The starting design is a helical minibinder of 89 residues with no well-defined position on its target, the UPF0102 protein F6R98_01345 from Gammaproteobacteria. All structures and effects here come from comparing computer models, not from measurements.

Target sequence: MKGGAARRDNAHLVSGRQAEDCALTFLEKNGLRLLDRNFLCRGGEIDLIMLDGVQLVFVEVRFRSSSRFGGAAESVDGRKQARIARAASWYMSSRRLDCPARFDVVAVSPGNEELKVDWIPDAFHGGES

Starting design: SAIEDFKKFLSERYSKEEFEKIFQDFLEDLKNYDFDPDDDPSYFLKKFLKKYFGDEYEKAFNLFIKALKEGGKSNPIINFILILSELSQ

In silico complex, binder last:
């Protein structure tokens, strides 16, 4: 009688949505407050925009296929970094947010029984060069 | 202190659950507001405060500005966000 059909999302440990939700929950438990998610502008996009005190935190969420350290956090290449920085600049200027900002990476990977999170604060800088 | 006075003014008029809605509304109004080069944040903040505090909006604004000055804060938009976030939690 019944049968469970495994859907692709149900048959795999992490999807992009699952990774983003996991990262958000993790960061909220660490005291950050969500301001926006999936922000999109012409030149780029940002997965999560959060507040840590008066500091804005622009978060790139990455899915890793394994729980090994390294690699995933360091794989935000220069072109991706530039797109995130452009989107962050537009977000702040359009809202007159004249405050400190930083760029974080959250790498999410499969664990034994739950998703594993690796949070890298200040993973890269959004300035020119 | 001025920040305690401001928070008391706000919390006497709205509940924690209501502040979550006010916080989200502030973010939405901020997203949609088109600042002219000559605009300063005061006009936007007064307009927002009038939406929620009616005729008391100038009292609310003056308490907020006093709190910023006493706290040595110069960034009114981000600090207003921070206070709303705190009251909603």

Each design makes substitutions in the parent sequence, the best binder up to that point, and is compared with it.

## Design 1

Should the L30Q and S88K variant be considered a downgrade from the parent sequence?

Prediction: Yes, a downgrade. Helix 2 trades a hydrophobic leucine for polar glutamine, and helix 5 gains a positive charge. Neither version docks convincingly, and the two effects cannot be separated.

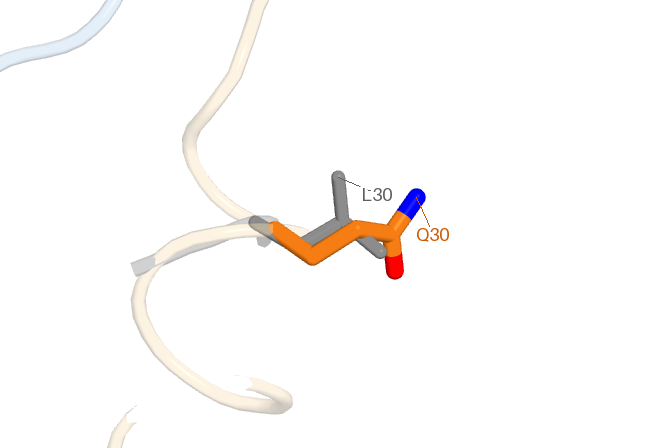
L30Q, with the old binder laid onto the new pose, the old side chain gray, the new one orange, and no target residues (otherwise blue) near enough to draw. Throughout, dashed lines are the polar contacts of just the one model drawn; the discussion ignores those that don't recur across predictions.

## Design 2

S85Q would impair recognition of the target. True?

Prediction: True, recognition is impaired. A longer polar side chain replaces serine in helix 5, but without a reliable pose, no contact explains the loss.

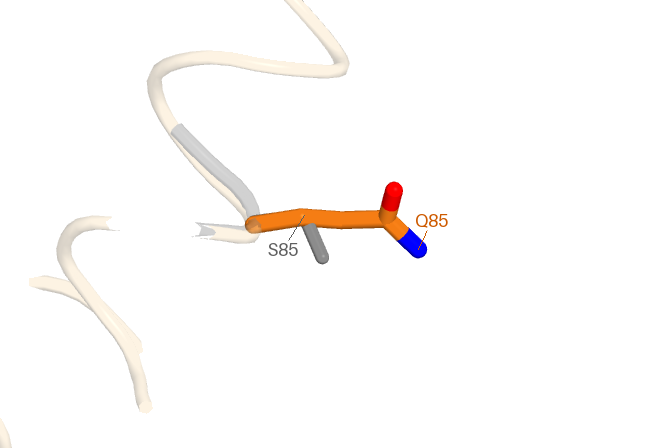
S85Q, with the old binder laid onto the new pose and no target residue in range.

## Design 3

Could S74K cost the binder some of its predicted grip?

Prediction: No, the grip stays about as before. A positive charge at this loop position leaves the binder's placement uncertain, and the substitution is not kept.

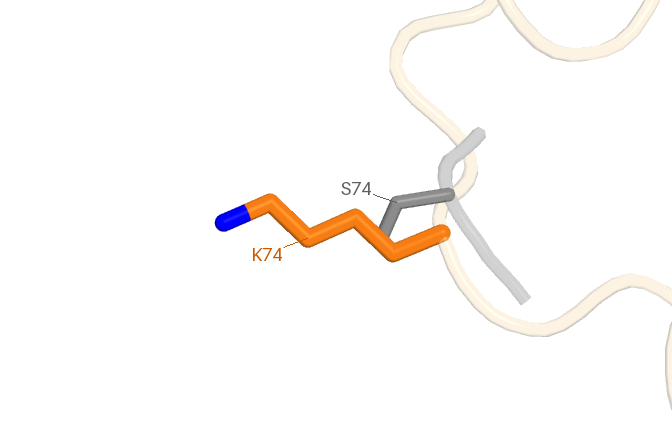
S74K, with no target residue close enough to draw.

## Design 4

Does I78Y make the modelled binder–target association less stable?

Prediction: Yes, it becomes less stable. Tyrosine's ring and hydroxyl may suit this spot in helix 5 less well than compact, nonpolar isoleucine, though neither model is firm enough to tell.

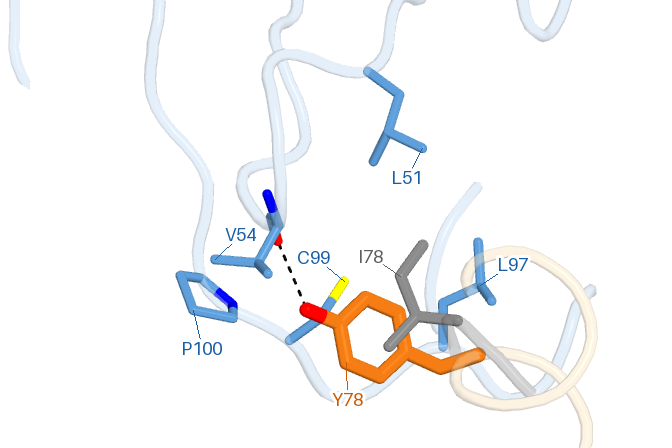
I78Y with target L51, V54, L97, C99 and P100.

## Design 5

Is pairing F23V with L82Q a step down from the parent sequence?

Prediction: Yes, a step down. Helix 2 loses an aromatic ring and helix 5 a leucine. The binder remains unplaced, and either loss of hydrophobic surface could be responsible.

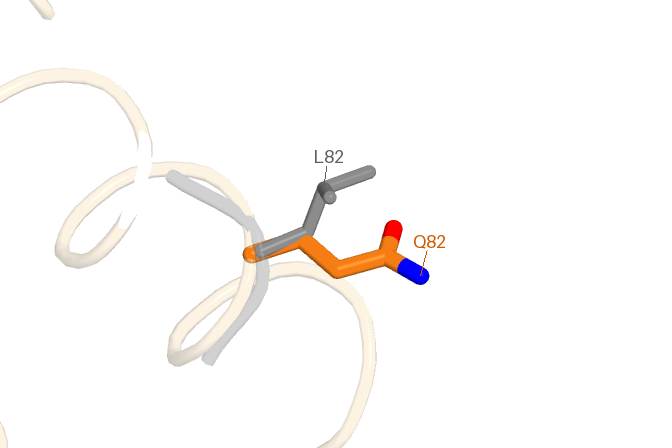
L82Q, with the old binder laid onto the new pose and no target residue nearby.

## Design 6

E20Q would weaken recognition of the target. True?

Prediction: True, recognition weakens. Glutamine keeps roughly the shape of this helix 2 glutamate but drops its charge. That suggests the charge is useful, although no partner can be identified in these models.

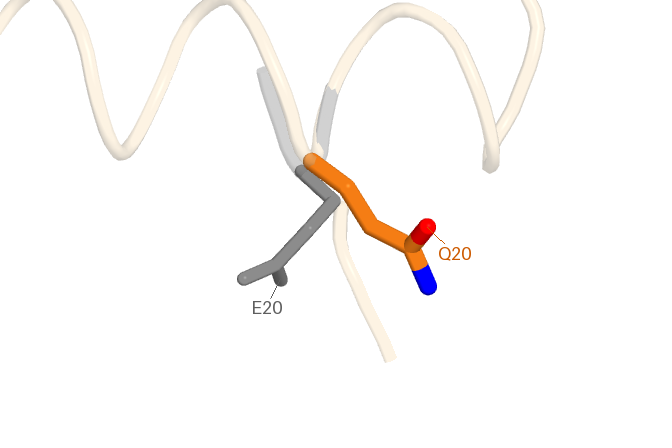
E20Q, with the old binder laid onto the new pose and no target residue in range.

## Design 7

Could L30V with Y33L loosen the binder's predicted hold?

Prediction: Yes, the hold loosens. Both side chains shrink, one in helix 2 and one in the following loop. Docking stays ambiguous, so contacts offer no explanation.

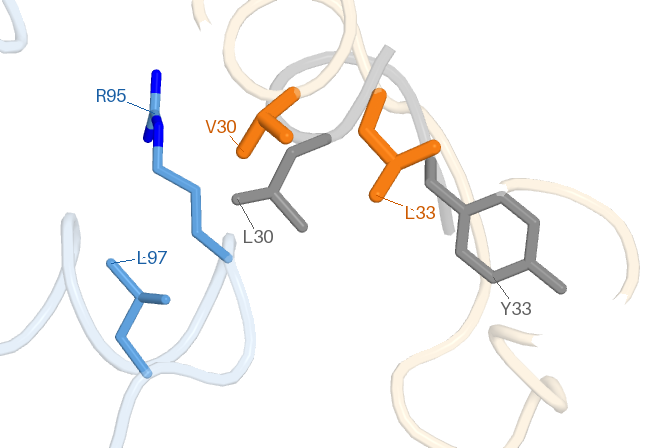
L30V and Y33L with target R95 and L97.

## Design 8

Does L27I destabilize the modelled association?

Prediction: Yes, it becomes less stable. Isoleucine matches leucine in size but branches nearer the backbone, which may suit helix 2 less well. There is still no dependable pose to check this against.

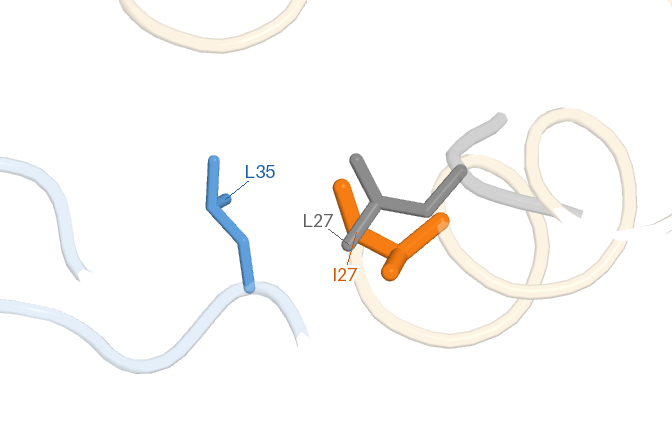
L27I beside target L35.

## Design 9

Should the D36R variant count as a downgrade?

Prediction: No, a large upgrade. The previously unplaced binder now takes up a defined position, with the backbone of loop residue R36 hydrogen bonding to target R96. Since the bond uses the backbone, the side chain may help indirectly, perhaps by reshaping an aspartate-rich loop or easing repulsion within it. D36R joins the parent sequence.

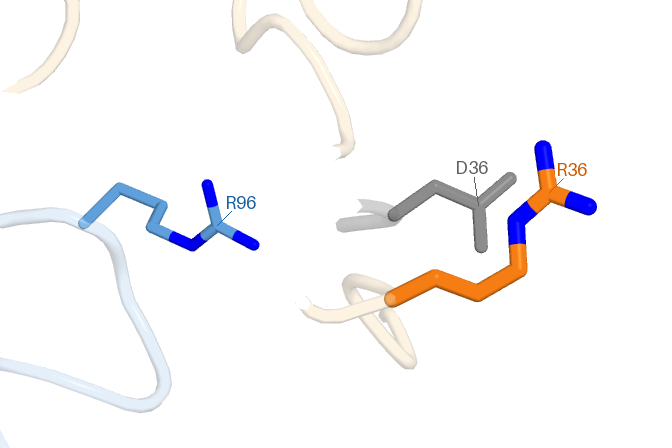
D36R beside target R96.

## Design 10

P37Y would impair recognition of the target. True?

Prediction: True, recognition is severely impaired. The loop proline only grazes target R96, yet with tyrosine the binder loses its defined position. A bulky ring may disturb the loop next to the R36 hydrogen bond.

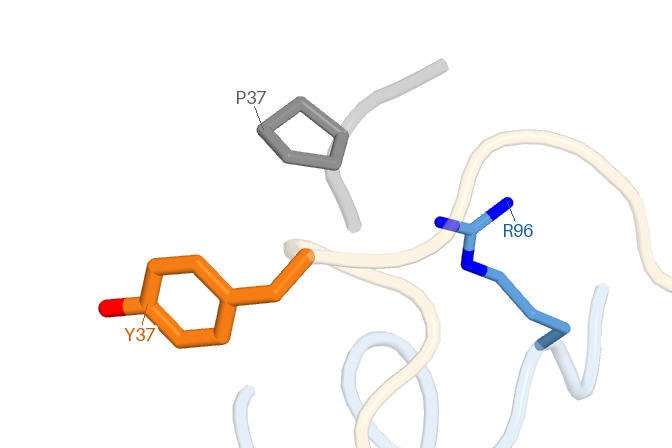
P37Y, laid onto the earlier design's pose, with target R96.

## Design 11

Could F23L with F35H cost the binder some predicted grip?

Prediction: Yes, the grip loosens greatly. In the parent sequence, F23 in helix 2 rests against target R33, and F35 in the loop against target R95 and R96. Phenylalanine can lie along an arginine's long side chain, and smaller leucine or more polar histidine may do this less well. The pose becomes unreliable, through either substitution or both.

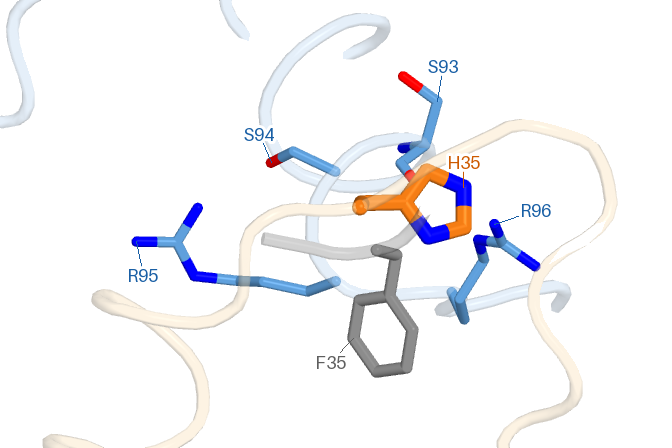
F35H, laid onto the earlier design's pose, with target S93, S94, R95 and R96.

## Design 12

Do L27F and P37T together make the modelled association less stable?

Prediction: Yes, far less stable. Binder L27 nestles against target L35 and P37 brushes target R96, but the variant has no settled position. Phenylalanine may crowd the leucine contact, or threonine may alter the loop.

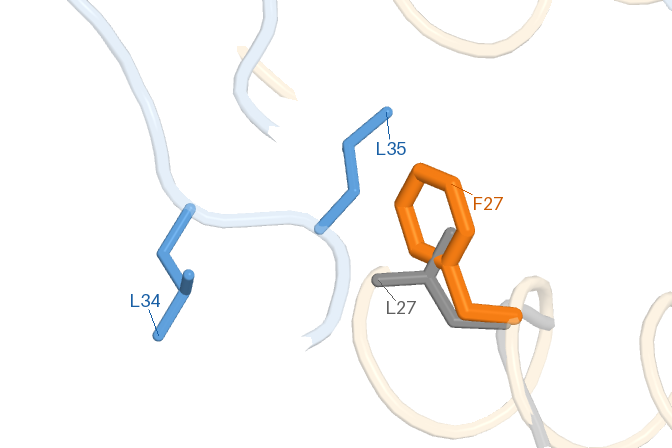
L27F with target L34 and L35.

## Design 13

Is the N75S variant a step down from the parent sequence?

Prediction: No, a step up. The loop asparagine hydrogen bonds to the backbone of target R96 and D98, and lies against D98. Serine keeps the D98 interactions and gives up the R96 bond. The contacts alone do not explain the gain, though a shorter side chain may fit more easily. N75S is carried forward.

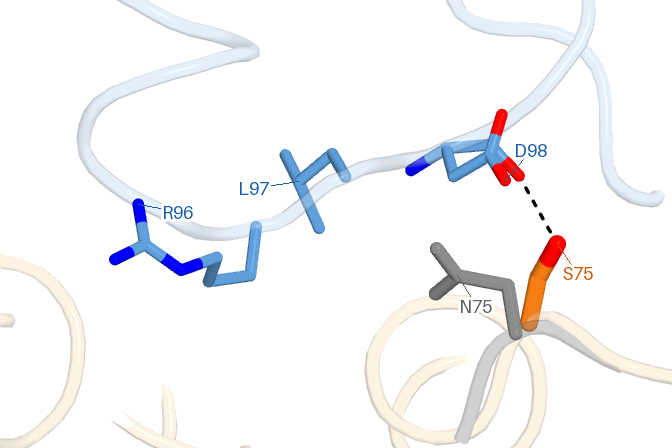
N75S with target R96, L97 and D98.

## Design 14

P41W would hamper recognition of the target. True?

Prediction: Not true, recognition stays steady. Neither residue makes a consistent target contact from this helix 3 position. Binder L82 gains packing against target L51 and V54, to no net benefit, so the parent sequence stands.

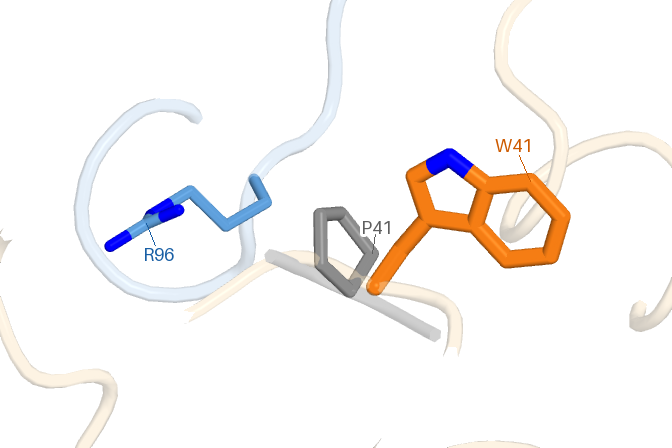
P41W near target R96.

## Design 15

Could D39E loosen the binder's predicted hold?

Prediction: No, the hold tightens. The loop aspartate only skims target R96, whereas glutamate hydrogen bonds to it through its own backbone. The longer side chain may let the loop settle better, even though binder I78 loses contact with target L51. D39E is retained.

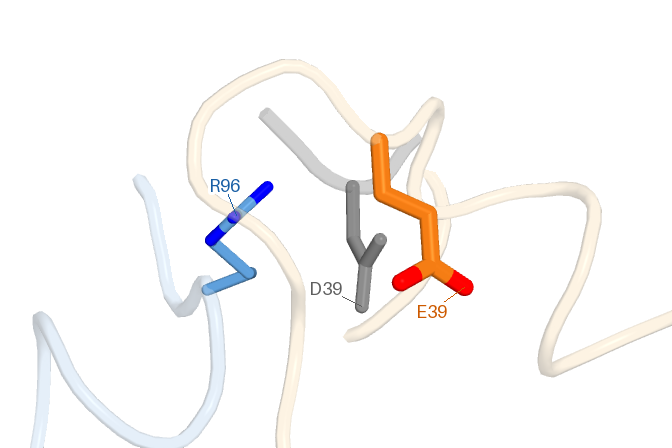
D39E beside target R96.

## Design 16

Does L30N destabilize the modelled association?

Prediction: Yes, it becomes less stable. Leucine in helix 2 leans on target R95. Asparagine keeps that contact and adds a hydrogen bond to the R95 backbone, but binder P41 loses a contact it now has with target R96. Nonpolar bulk seems more valuable here than the bond, consistent with the losses in the pairs containing L30Q and L30V.

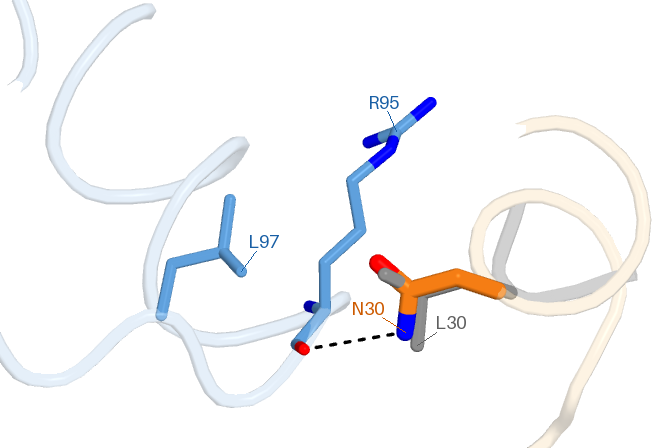
L30N with target R95 and L97.

## Design 17

Should the D40T variant be considered a downgrade?

Prediction: No, essentially a lateral move. Neither loop residue touches the target consistently. Binder I78 gains contact with target L56, while P41 leaves target R96 and S75 loses its bond to the target D98 backbone. These shifts may cancel, and D40T is set aside.

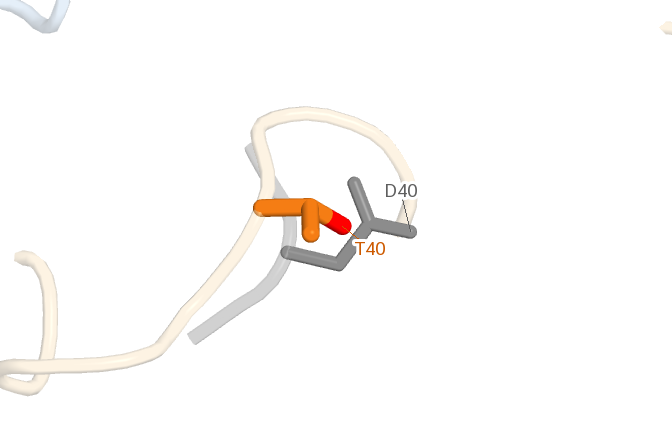
D40T, with no target residue close enough to draw.

## Design 18

P37E with L82A would impair recognition of the target. True?

Prediction: Not true, recognition improves. Glutamate, like proline, only grazes target R96, though its charge may complement the arginine. In helix 5, L82 presses on target G53, whereas alanine lightly touches target L51, G53 and V54. Binder I78 gains packing against target L51 and L56, while E39 loses its bond to R96. Alanine may let the helix sit closer, but neither substitution can be credited alone. Both are kept.

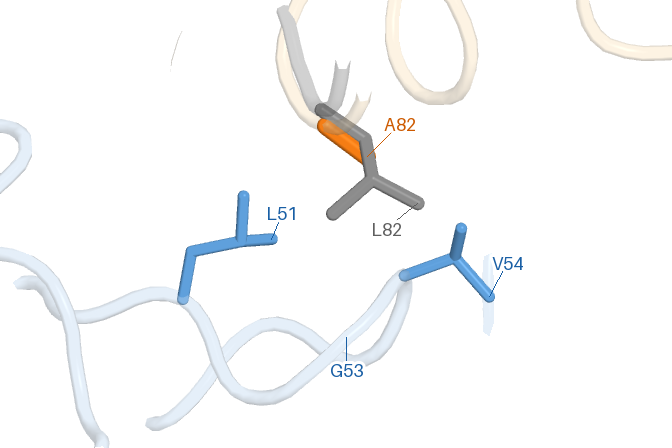
L82A with target L51, G53 and V54.

## What the target wants

Design 18 is the best overall, carrying D36R, P37E, D39E, N75S and L82A. It is predicted to bind far better than the starting design, with a confidently modelled interface.

Final design: SAIEDFKKFLSERYSKEEFEKIFQDFLEDLKNYDFREDEDPSYFLKKFLKKYFGDEYEKAFNLFIKALKEGGKSSPIINFIAILSELSQ

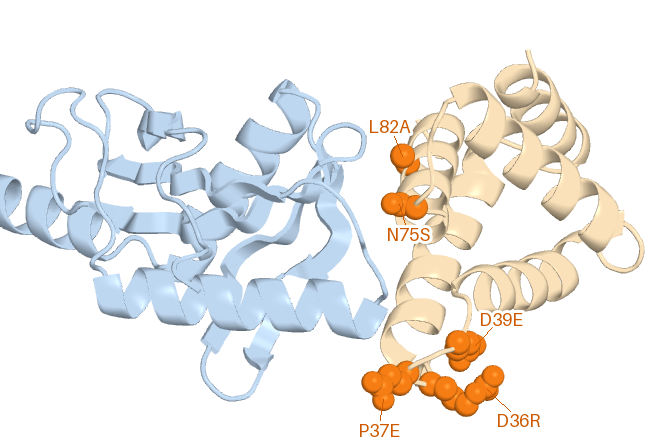
The final complex, with the target pale blue, the binder pale orange and side chains that differ from the start as orange spheres.

Along helix 2, the predictions favor an acidic side chain at E20, which forms a salt bridge with target R33, and hydrophobic ones beyond it. Binder F23 covers target R33 and L35, L27 meets target L35, and L30 meets target R95.

Around target R95 and R96, they favor keeping the binder's aromatic F35, with arginine at 36 and glutamate at 39. Binder R36 bonds to R96 through its backbone, and P41 rests against the same arginine, though tryptophan is tolerated at 41. Small, polar S75 suits the backbone of target D98.

In helix 5, the models favor aliphatic side chains. Binder I77 contacts target L97, and I78 sits among target L51, V54, L56, L97 and C99. Alanine at 82 is favored in combination with glutamate at 37.

The predictions argue against neutralizing E20, reshaping L27, making L30 polar, lengthening S85 to glutamine, or placing tyrosine at 37 or 78. Replacing F23 and F35 together is also heavily disfavored.